# Mutations at the interface of a minibinder and an archaeal response regulator domain

## The starting design

The starting design was a 66-residue minibinder that laid two helices against a response regulatory domain-containing protein from Candidatus Thermoplasmatota. All structures and binding effects described here were inferred by computation, and none was observed experimentally.

Target sequence: MDKRIMVVDDDPDILIAIRKIFEIEGFEVFTVDSGMDCIKELERGFKGIILMDIMMPFMDGWDTIEEILKRGLNKNVVISIITANGSPDNEKMKGLQSLIFDYIIKPFDIDQLISNVKDMIAM

Starting binder sequence: YKFKEAVITVYEALARYSERARKKIEREGSLTENELAKLLDLIRWFARQIEKYIEEVKEAKRLGLN

Co-folded model of the target and the binder:
């Protein structure tokens, strides 16, 4: 898989930080600030890694993943979720679990984040 | 990615977010629950990078490095 990552987070300062991290690691980085813009990039043909923050207004990360599945946009991407509550045992969105490579639990180490993304590339 | 740079990167994100949050409180009187959660996440993320840097400094001293 190409070193291409989309970061989905409504906070521009998080997007700046994560972009800086992954550009240093040699990734082509796309940042979007909403679930809807994530969907638009997928419809435009984005292929690669998605890091999805769950806590977004209006269309949260779970809503976004559900819409990705509903539109059939999940075939060329690998998705990991960034979350404060990393317990997949208690999730209410059981059908969506198969779309998620990993859960990155806040607060996370930057070296661990990079390692997780490198594992996603290896798929 | 070096631990020092990780601390600076996360500090910059926290500082930028905190300044926007302060202006919003002044203008609108409050932050939403989601905005507070994001602020807390950034504070925790910054603290985690400091912890990692402290661990690295301690390990370097144990091994005789700087």
């Amino acid at each position: 898989m190409d070193k291409r990552i989309m970061v989905v987070d409504d906070d521009p300062d998080i997007l700046i930080a994560i972009r800086k991290i992954f550009e240093i690691e040699g990734f082509e980085v796309f940042t979007v600030d909403s679930g809807m813009d994530c969907i638009k990039e997928l419809e435009r043909g984005f292929k690669g890694i998605i890091l999805m923050d769950i806590m977004m207004p209006f269309m949260d990360g779970w809503d976004t993943i559900e819409e990705i599945l509903k539109r059939g946009l999940n075939k060329n991407v690998v998705i990991s979720i960034i979350t404060a509550n990393g317990s997949p045992d208690n999730e209410k969105m059981k059908g969506l679990q198969s779309l998620i490579f990993d859960y990155i639990i806040k607060p996370f180490d930057i070296d661990q984040l990079i390692s997780n993304v490198k594992d996603m590339i290896a798929m | 990615y070096k631990f020092k740079e990780a601390v600076i990167t996360v500090y910059e994100a926290l500082a930028r977010y905190s300044e926007r949050a302060r202006k919003k409180i002044e203008r609108e009187g409050s932050l939403t629950e989601n905005e507070l959660a994001k602020l807390l996440d950034l504070i925790r993320w910054f603290a985690r990078q400091i912890e990692k840097y402290i661990e690295e400094v301690k390990e370097a001293k144990r091994l005789g490095l700087n």

The binder's first helix followed the target helix bearing Asp13, Ala17, Lys20 and Ile21. Its second helix reached from an acidic cluster on the target, formed by Asp9, Asp10 and Asp53, across the loop running from Lys106 to Asp109. Between these features lay a nonpolar target surface that included Ile14, Phe108 and Ile110. Each variant was compared with its parent, the best design up to that point.

## F3M and R44M

Combining F3M with R44M left computed binding about the same, and the parent was kept. In the binder's first helix, Met3 settled against target Asp111, which Phe3 had only grazed. In the second, Met44 rested on target Pro107 just as Arg44 had, suggesting that this contact needed a hydrocarbon chain more than a charge.

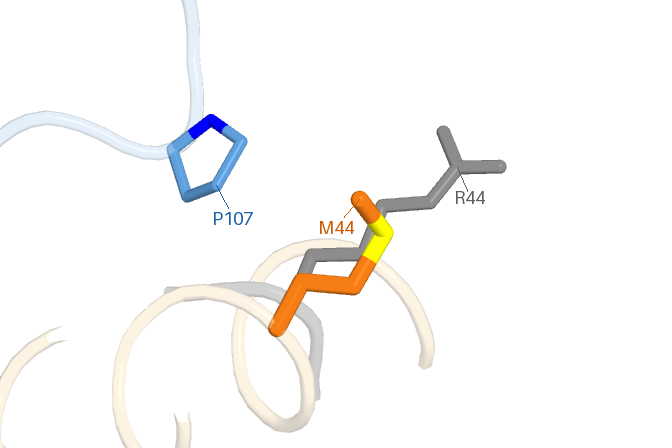
R44M beside target Pro107, with the old side chain in gray, the new one in orange and target residues in blue. Only one of the repeated predictions is pictured each time, with dashes for its possible hydrogen bonds; some don't hold up in repeat predictions, and the text doesn't count them.

## E12N and K38W

Predicted affinity fell with E12N and K38W, and the pair was discarded. The variant could not be placed reliably on the target. In the parent, binder Glu12 had paired with target Lys20, while Lys38 formed salt bridges with the acidic cluster and a hydrogen bond to the backbone of target Met55. Neither replacement was charged, so either might have been responsible.

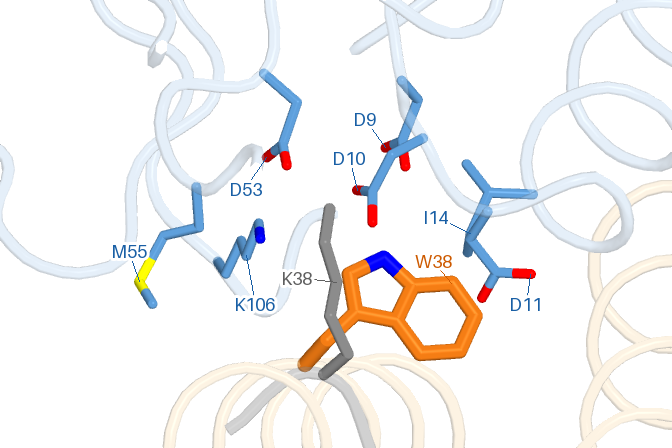
K38W laid onto the parent's pose, near target Asp9, Asp10, Asp53, Met55 and Lys106.

## L42A

L42A was predicted to be harmful and was not retained. Leu42, in the binder's second helix, had lain against target Ile14, and with alanine there the model found no dependable arrangement. A methyl group was probably too short to maintain this hydrophobic contact.

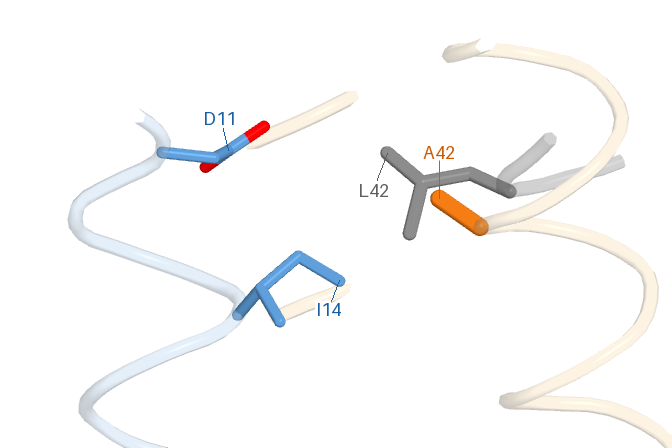
L42A with target Asp11 and Ile14.

## K38S

The K38S variant was less likely to bind, by the model, so lysine stayed. Its placement was again uncertain, this time after a change at binder position 38 alone. Serine lacks both the reach and the charge to engage target Asp9, Asp10 and Asp53. Those attractions apparently outweighed any repulsion between binder Lys38 and nearby target Lys106.

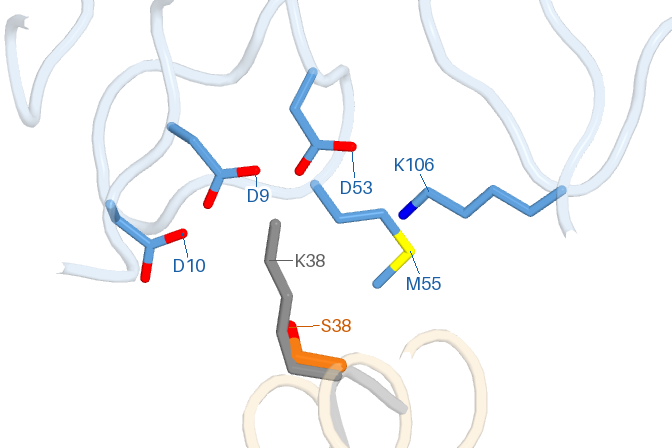
K38S superimposed on the parent's pose, with target Asp9, Asp10, Asp53, Met55 and Lys106.

## T9W

Computed binding went down with T9W, which was rejected. Thr9, in the binder's first helix, had fitted against target Ala17 and Ile21. The variant had no trustworthy binding geometry, plausibly because an indole ring was too bulky for the space between the helices.

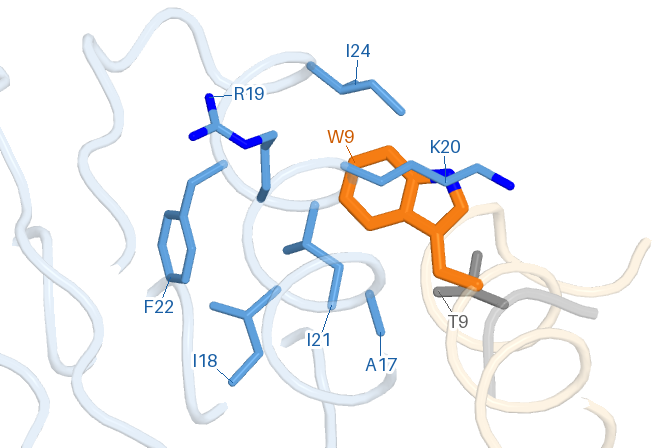
T9W laid onto the parent's pose, near target Ala17, Lys20, Ile21 and Ile24.

## Y1F and Y17F

Y1F and Y17F together raised predicted affinity, and this variant became the parent. Each mutation removed a hydroxyl while preserving the ring. At the binder's N-terminus, Phe1 kept tyrosine's contacts with target Ile21, Ile24 and Ile110 but lost Ile114. Phe17 stayed against target Asp11 and added a backbone hydrogen bond to Asp13, while binder Asn34 came to touch target Met55. A less polar ring may have suited the isoleucines, but the gain could not be assigned to either mutation.

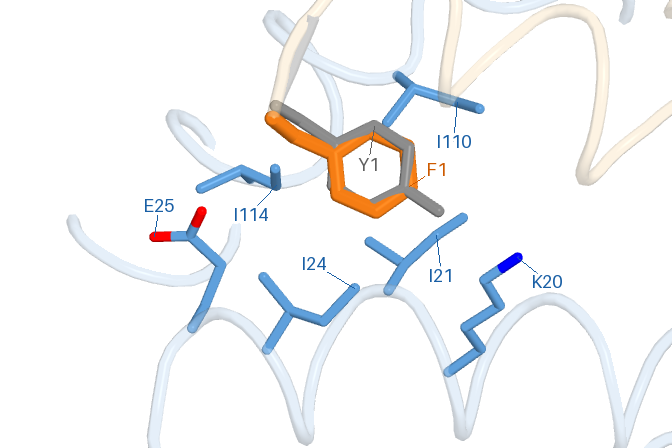
Y1F among target Ile21, Ile24, Ile110 and Ile114.

## D41N

D41N lowered computed binding and was set aside. Asp41, in the binder's second helix, had formed a salt bridge with target Lys106, whereas the neutral asparagine merely brushed Lys106 and Ala84. Binder Lys38 also lost its bridges to target Asp9 and Asp53, and Asn34 left target Met55. In this pose, asparagine seemed to give up an ion pair with little in return.

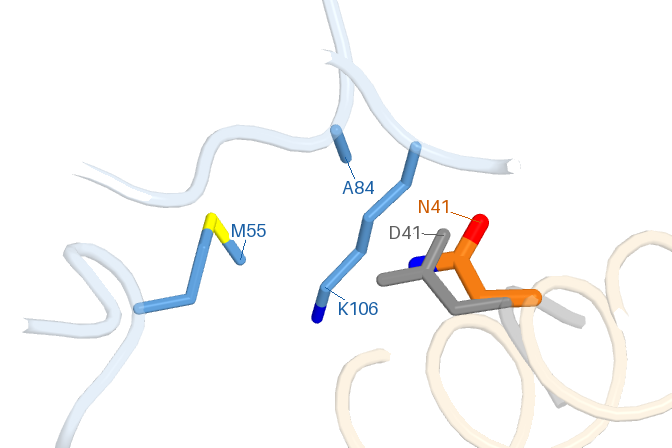
D41N with target Met55, Ala84 and Lys106.

## D41T

With D41T, predicted affinity rose sharply, and the mutation was carried forward. Threonine also gave up the bridge to target Lys106, but it lay against Pro107 and Phe108, and the binder shifted. Binder Phe1 left the target's isoleucines, Lys2 and Phe3 met target Ile24, and Val10 reached target Ala17. Threonine's methyl group may have favored the nonpolar part of the loop, though the benefit probably involved the whole rearranged interface.

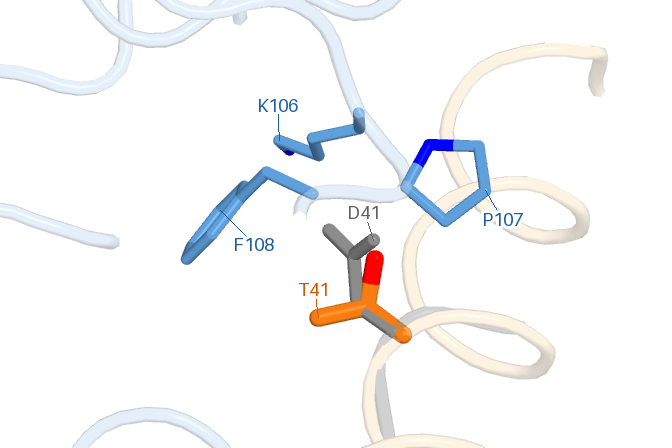
D41T with target Lys106, Pro107 and Phe108, the old binder laid onto the new pose.

## E33Y and W45E

The pairing of E33Y with W45E was predicted to be very harmful and was dropped. Binder Trp45 had covered target Ile14, Ala17, Ile18, Ile21, Phe108 and Ile110, of which glutamate retained only Ile21 and Ile110. Binder Val10 also lost target Ala17 and Ile21. Tyr33 made firmer contact with target Ala84 than Glu33 had. A carboxylate on the hydrophobic patch was the likelier cause of the decline, although it was not tested alone.

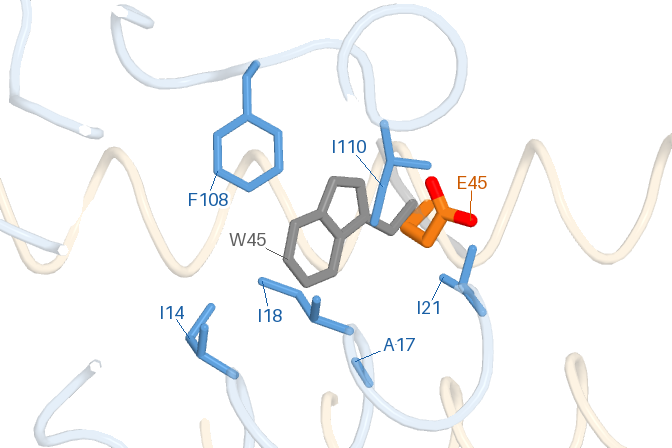
W45E facing target Ile14, Ala17, Ile18, Ile21, Phe108 and Ile110.

## W45F

W45F was predicted to be harmless, but offered no clear gain, so tryptophan remained. The smaller ring lost target Ile14 while still covering the rest of the patch, and binder Arg48 gained a salt bridge with target Glu25. The site thus appeared to accept an aromatic side chain without requiring the indole itself.

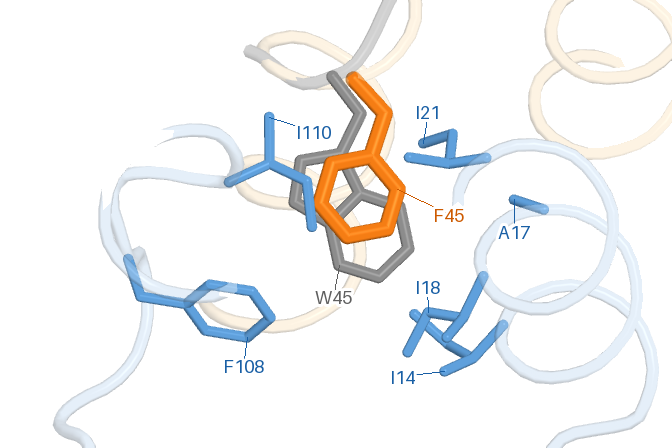
W45F with target Ile14, Ala17, Ile18, Ile21, Phe108 and Ile110.

## F17Y

The reversion F17Y hardly changed predicted affinity, and the parent kept phenylalanine. Either ring at this binder position lay against target Asp11, so the hydroxyl seemed unimportant. This hinted that Y1F had contributed the earlier gain, but the intervening shift in pose left that inference uncertain.

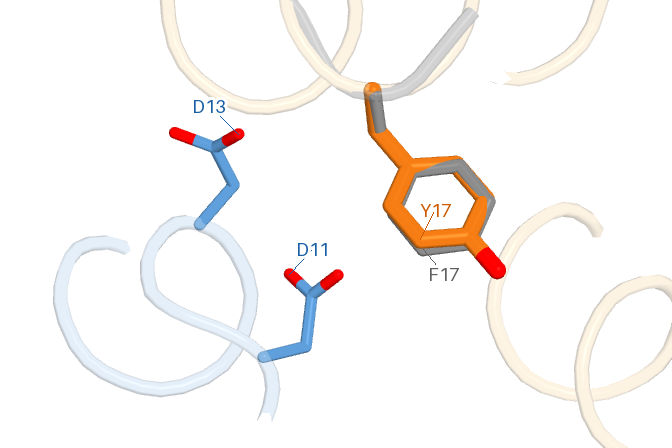
F17Y beside target Asp11 and Asp13.

## T9R and K52R

T9R with K52R made binding less likely, by the model, and neither was adopted. Since the shift, binder Thr9 had rested against target Lys20, and arginine kept that contact while bringing like charges together. Binder Lys52 had bridged target Glu25 and Asp111, whereas Arg52 held only Glu25. Either change could have cost more than was gained from a new salt bridge between binder Arg44 and target Asp109.

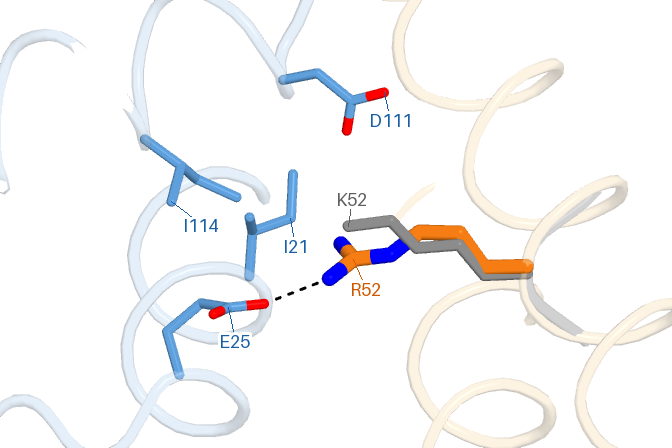
K52R with target Ile21, Glu25, Asp111 and Ile114.

## T9Y and R44V

Predicted affinity fell for T9Y combined with R44V, leaving the parent in place. Binder Tyr9 still touched target Lys20, but the short Val44 only skimmed target Pro107 and Phe108, where arginine had lain firmly against the proline. Lost reach at position 44 was one possible cause. Bulk at position 9 was another, since every variant with a larger residue there had fared worse.

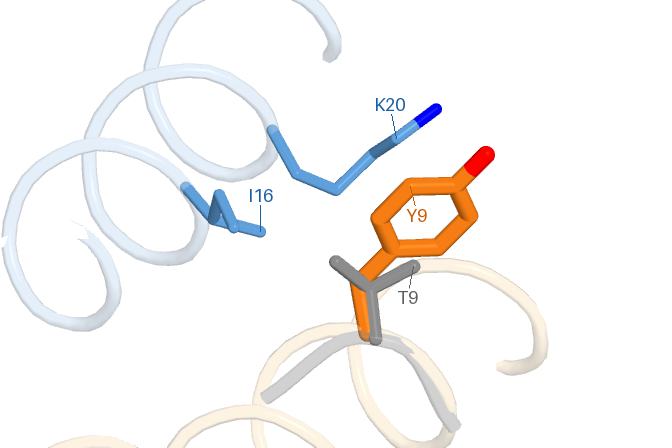
T9Y near target Ile16 and Lys20.

## A6R and L42Y

Computed binding dropped steeply with A6R and L42Y, which were abandoned. No convincing complex was obtained. Binder Ala6 had been at the margin of target Lys20 and Ile24, so arginine could have introduced repulsion. Tyrosine could have crowded target Ile14, where Leu42 had fitted. Alongside L42A, this suggested a preference for a medium-sized hydrophobic residue, though the two mutations were not separated.

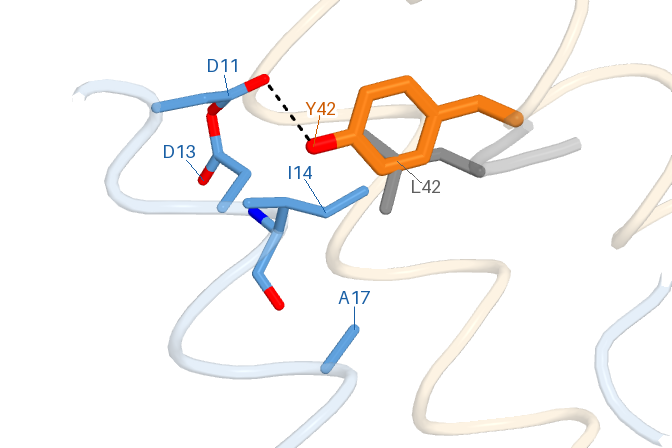
L42Y with target Asp11, Asp13, Ile14 and Ala17.

## T41N and R44M

Computed binding went up with T41N and R44M, and both entered the parent. Binder Asn41 preserved threonine's contacts with target Pro107 and Phe108 and added a hydrogen bond to the Phe108 backbone. Met44 took over arginine's contact with Pro107. The hydrogen bond was a plausible source of the gain, but neither mutation was isolated. Asparagine had been unfavorable at position 41 before the shift, when it scarcely reached the target, so its value seemed to depend on the pose and its neighbors.

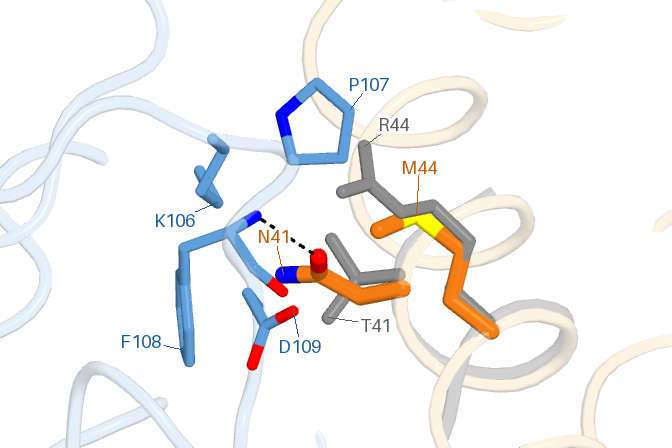
T41N and R44M along target Lys106, Pro107, Phe108 and Asp109.

## K38E and N41K

The variant carrying K38E and N41K was far less likely to bind, by the model, and was rejected. Its position on the target was unresolved. Binder Lys38 had bridged target Asp9 and Asp10 and touched Ile14, so glutamate would have set acid against acid. Lys41 replaced the amide that bonded to target Phe108 and may also have been repelled by target Lys106.

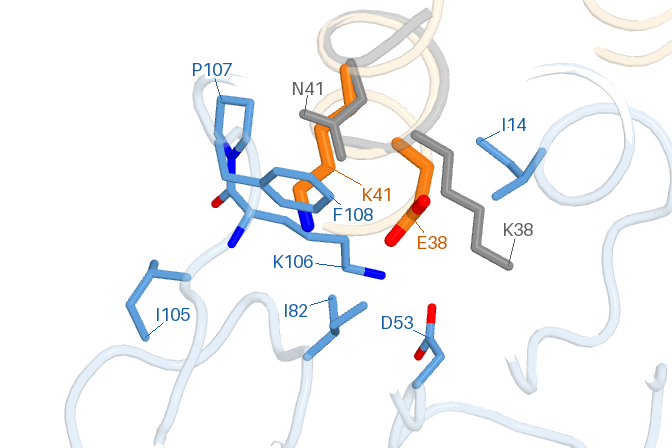
K38E and N41K laid onto the parent's pose, with target Ile14, Asp53, Lys106, Pro107 and Phe108.

## R16E

R16E alone caused a large fall in predicted affinity, and arginine was retained. In the binder's first helix, Arg16 had lain against target Asp13 and formed a salt bridge with it. After the charge reversal, the model could not settle on a bound arrangement, consistent with an attraction having become a repulsion.

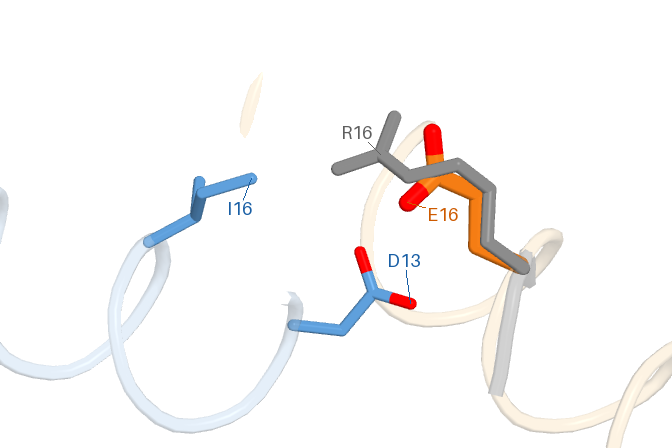
R16E superimposed on the parent's pose, beside target Asp13 and Ile16.

## F17W and N34M

F17W and N34M were predicted to be strongly harmful together and were not kept. Binder Trp17 formed a hydrogen bond with target Asp11, which phenylalanine had simply touched. Met34 contacted target Met55 and Pro57 but lacked Asn34's hydrogen bond to Lys106. The binder shifted, returning Phe1 to target Ile21 and Ile24, while Lys2 and Phe3 left Ile24 and Glu5 lost its bridge to target Lys20. The larger side chains may have displaced a better arrangement, though the contacts did not reveal which mattered more.

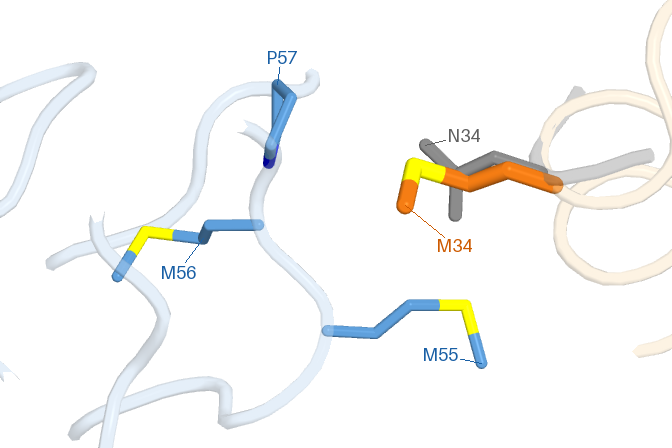
N34M with target Met55, Met56 and Pro57, the old binder laid onto the new pose.

## The resulting design

The best design came from the T41N and R44M variant and differed from the start by Y1F, Y17F, D41N and R44M. Its predicted affinity was far higher, and its interface was modelled with confidence.

Final binder sequence: FKFKEAVITVYEALARFSERARKKIEREGSLTENELAKLLNLIMWFARQIEKYIEEVKEAKRLGLN

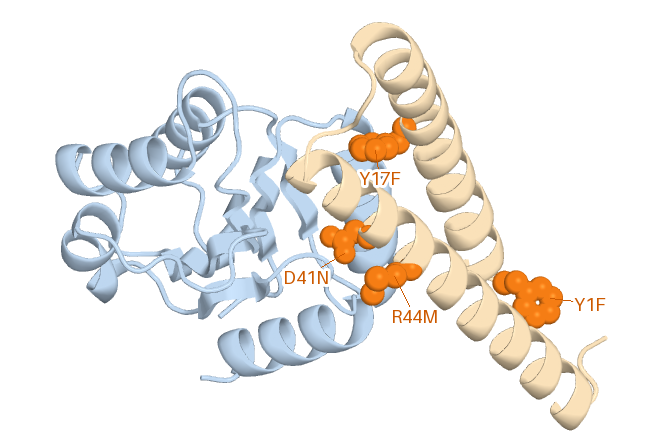
The final complex, with the target in pale blue, the binder in pale orange and the side chains that differ from the start as orange spheres.

## What the target wants from a binder

The predictions favored a hydrophobic center with complementary charges around it. At binder position 45, tryptophan or phenylalanine covered the target patch around Ala17, Ile21, Phe108 and Ile110, while leucine at 42 suited target Ile14. Positive side chains at binder positions 38 and 16 answered target Asp9, Asp10 and Asp13. Binder Arg20, Arg48 and Lys52 supplied further salt bridges, although their importance was not tested individually.

Along target Pro107 and Phe108, the shifted pose favored a small, neutral polar residue at binder position 41, either threonine or asparagine, the latter doing best alongside Met44. Position 44 accommodated a long chain, charged or not, and position 17 accepted phenylalanine or tyrosine.

The predictions argued against an acid at binder position 16, loss of the lysine at 38, alanine at 42 and tryptophan at 9. Evidence from paired mutations also discouraged acids at 38 and 45, other large residues at 9, tyrosine at 42, valine at 44, and enlarging 17 and 34 together. Because single mutations could move the whole binder, each preference was best read in the context of its pose.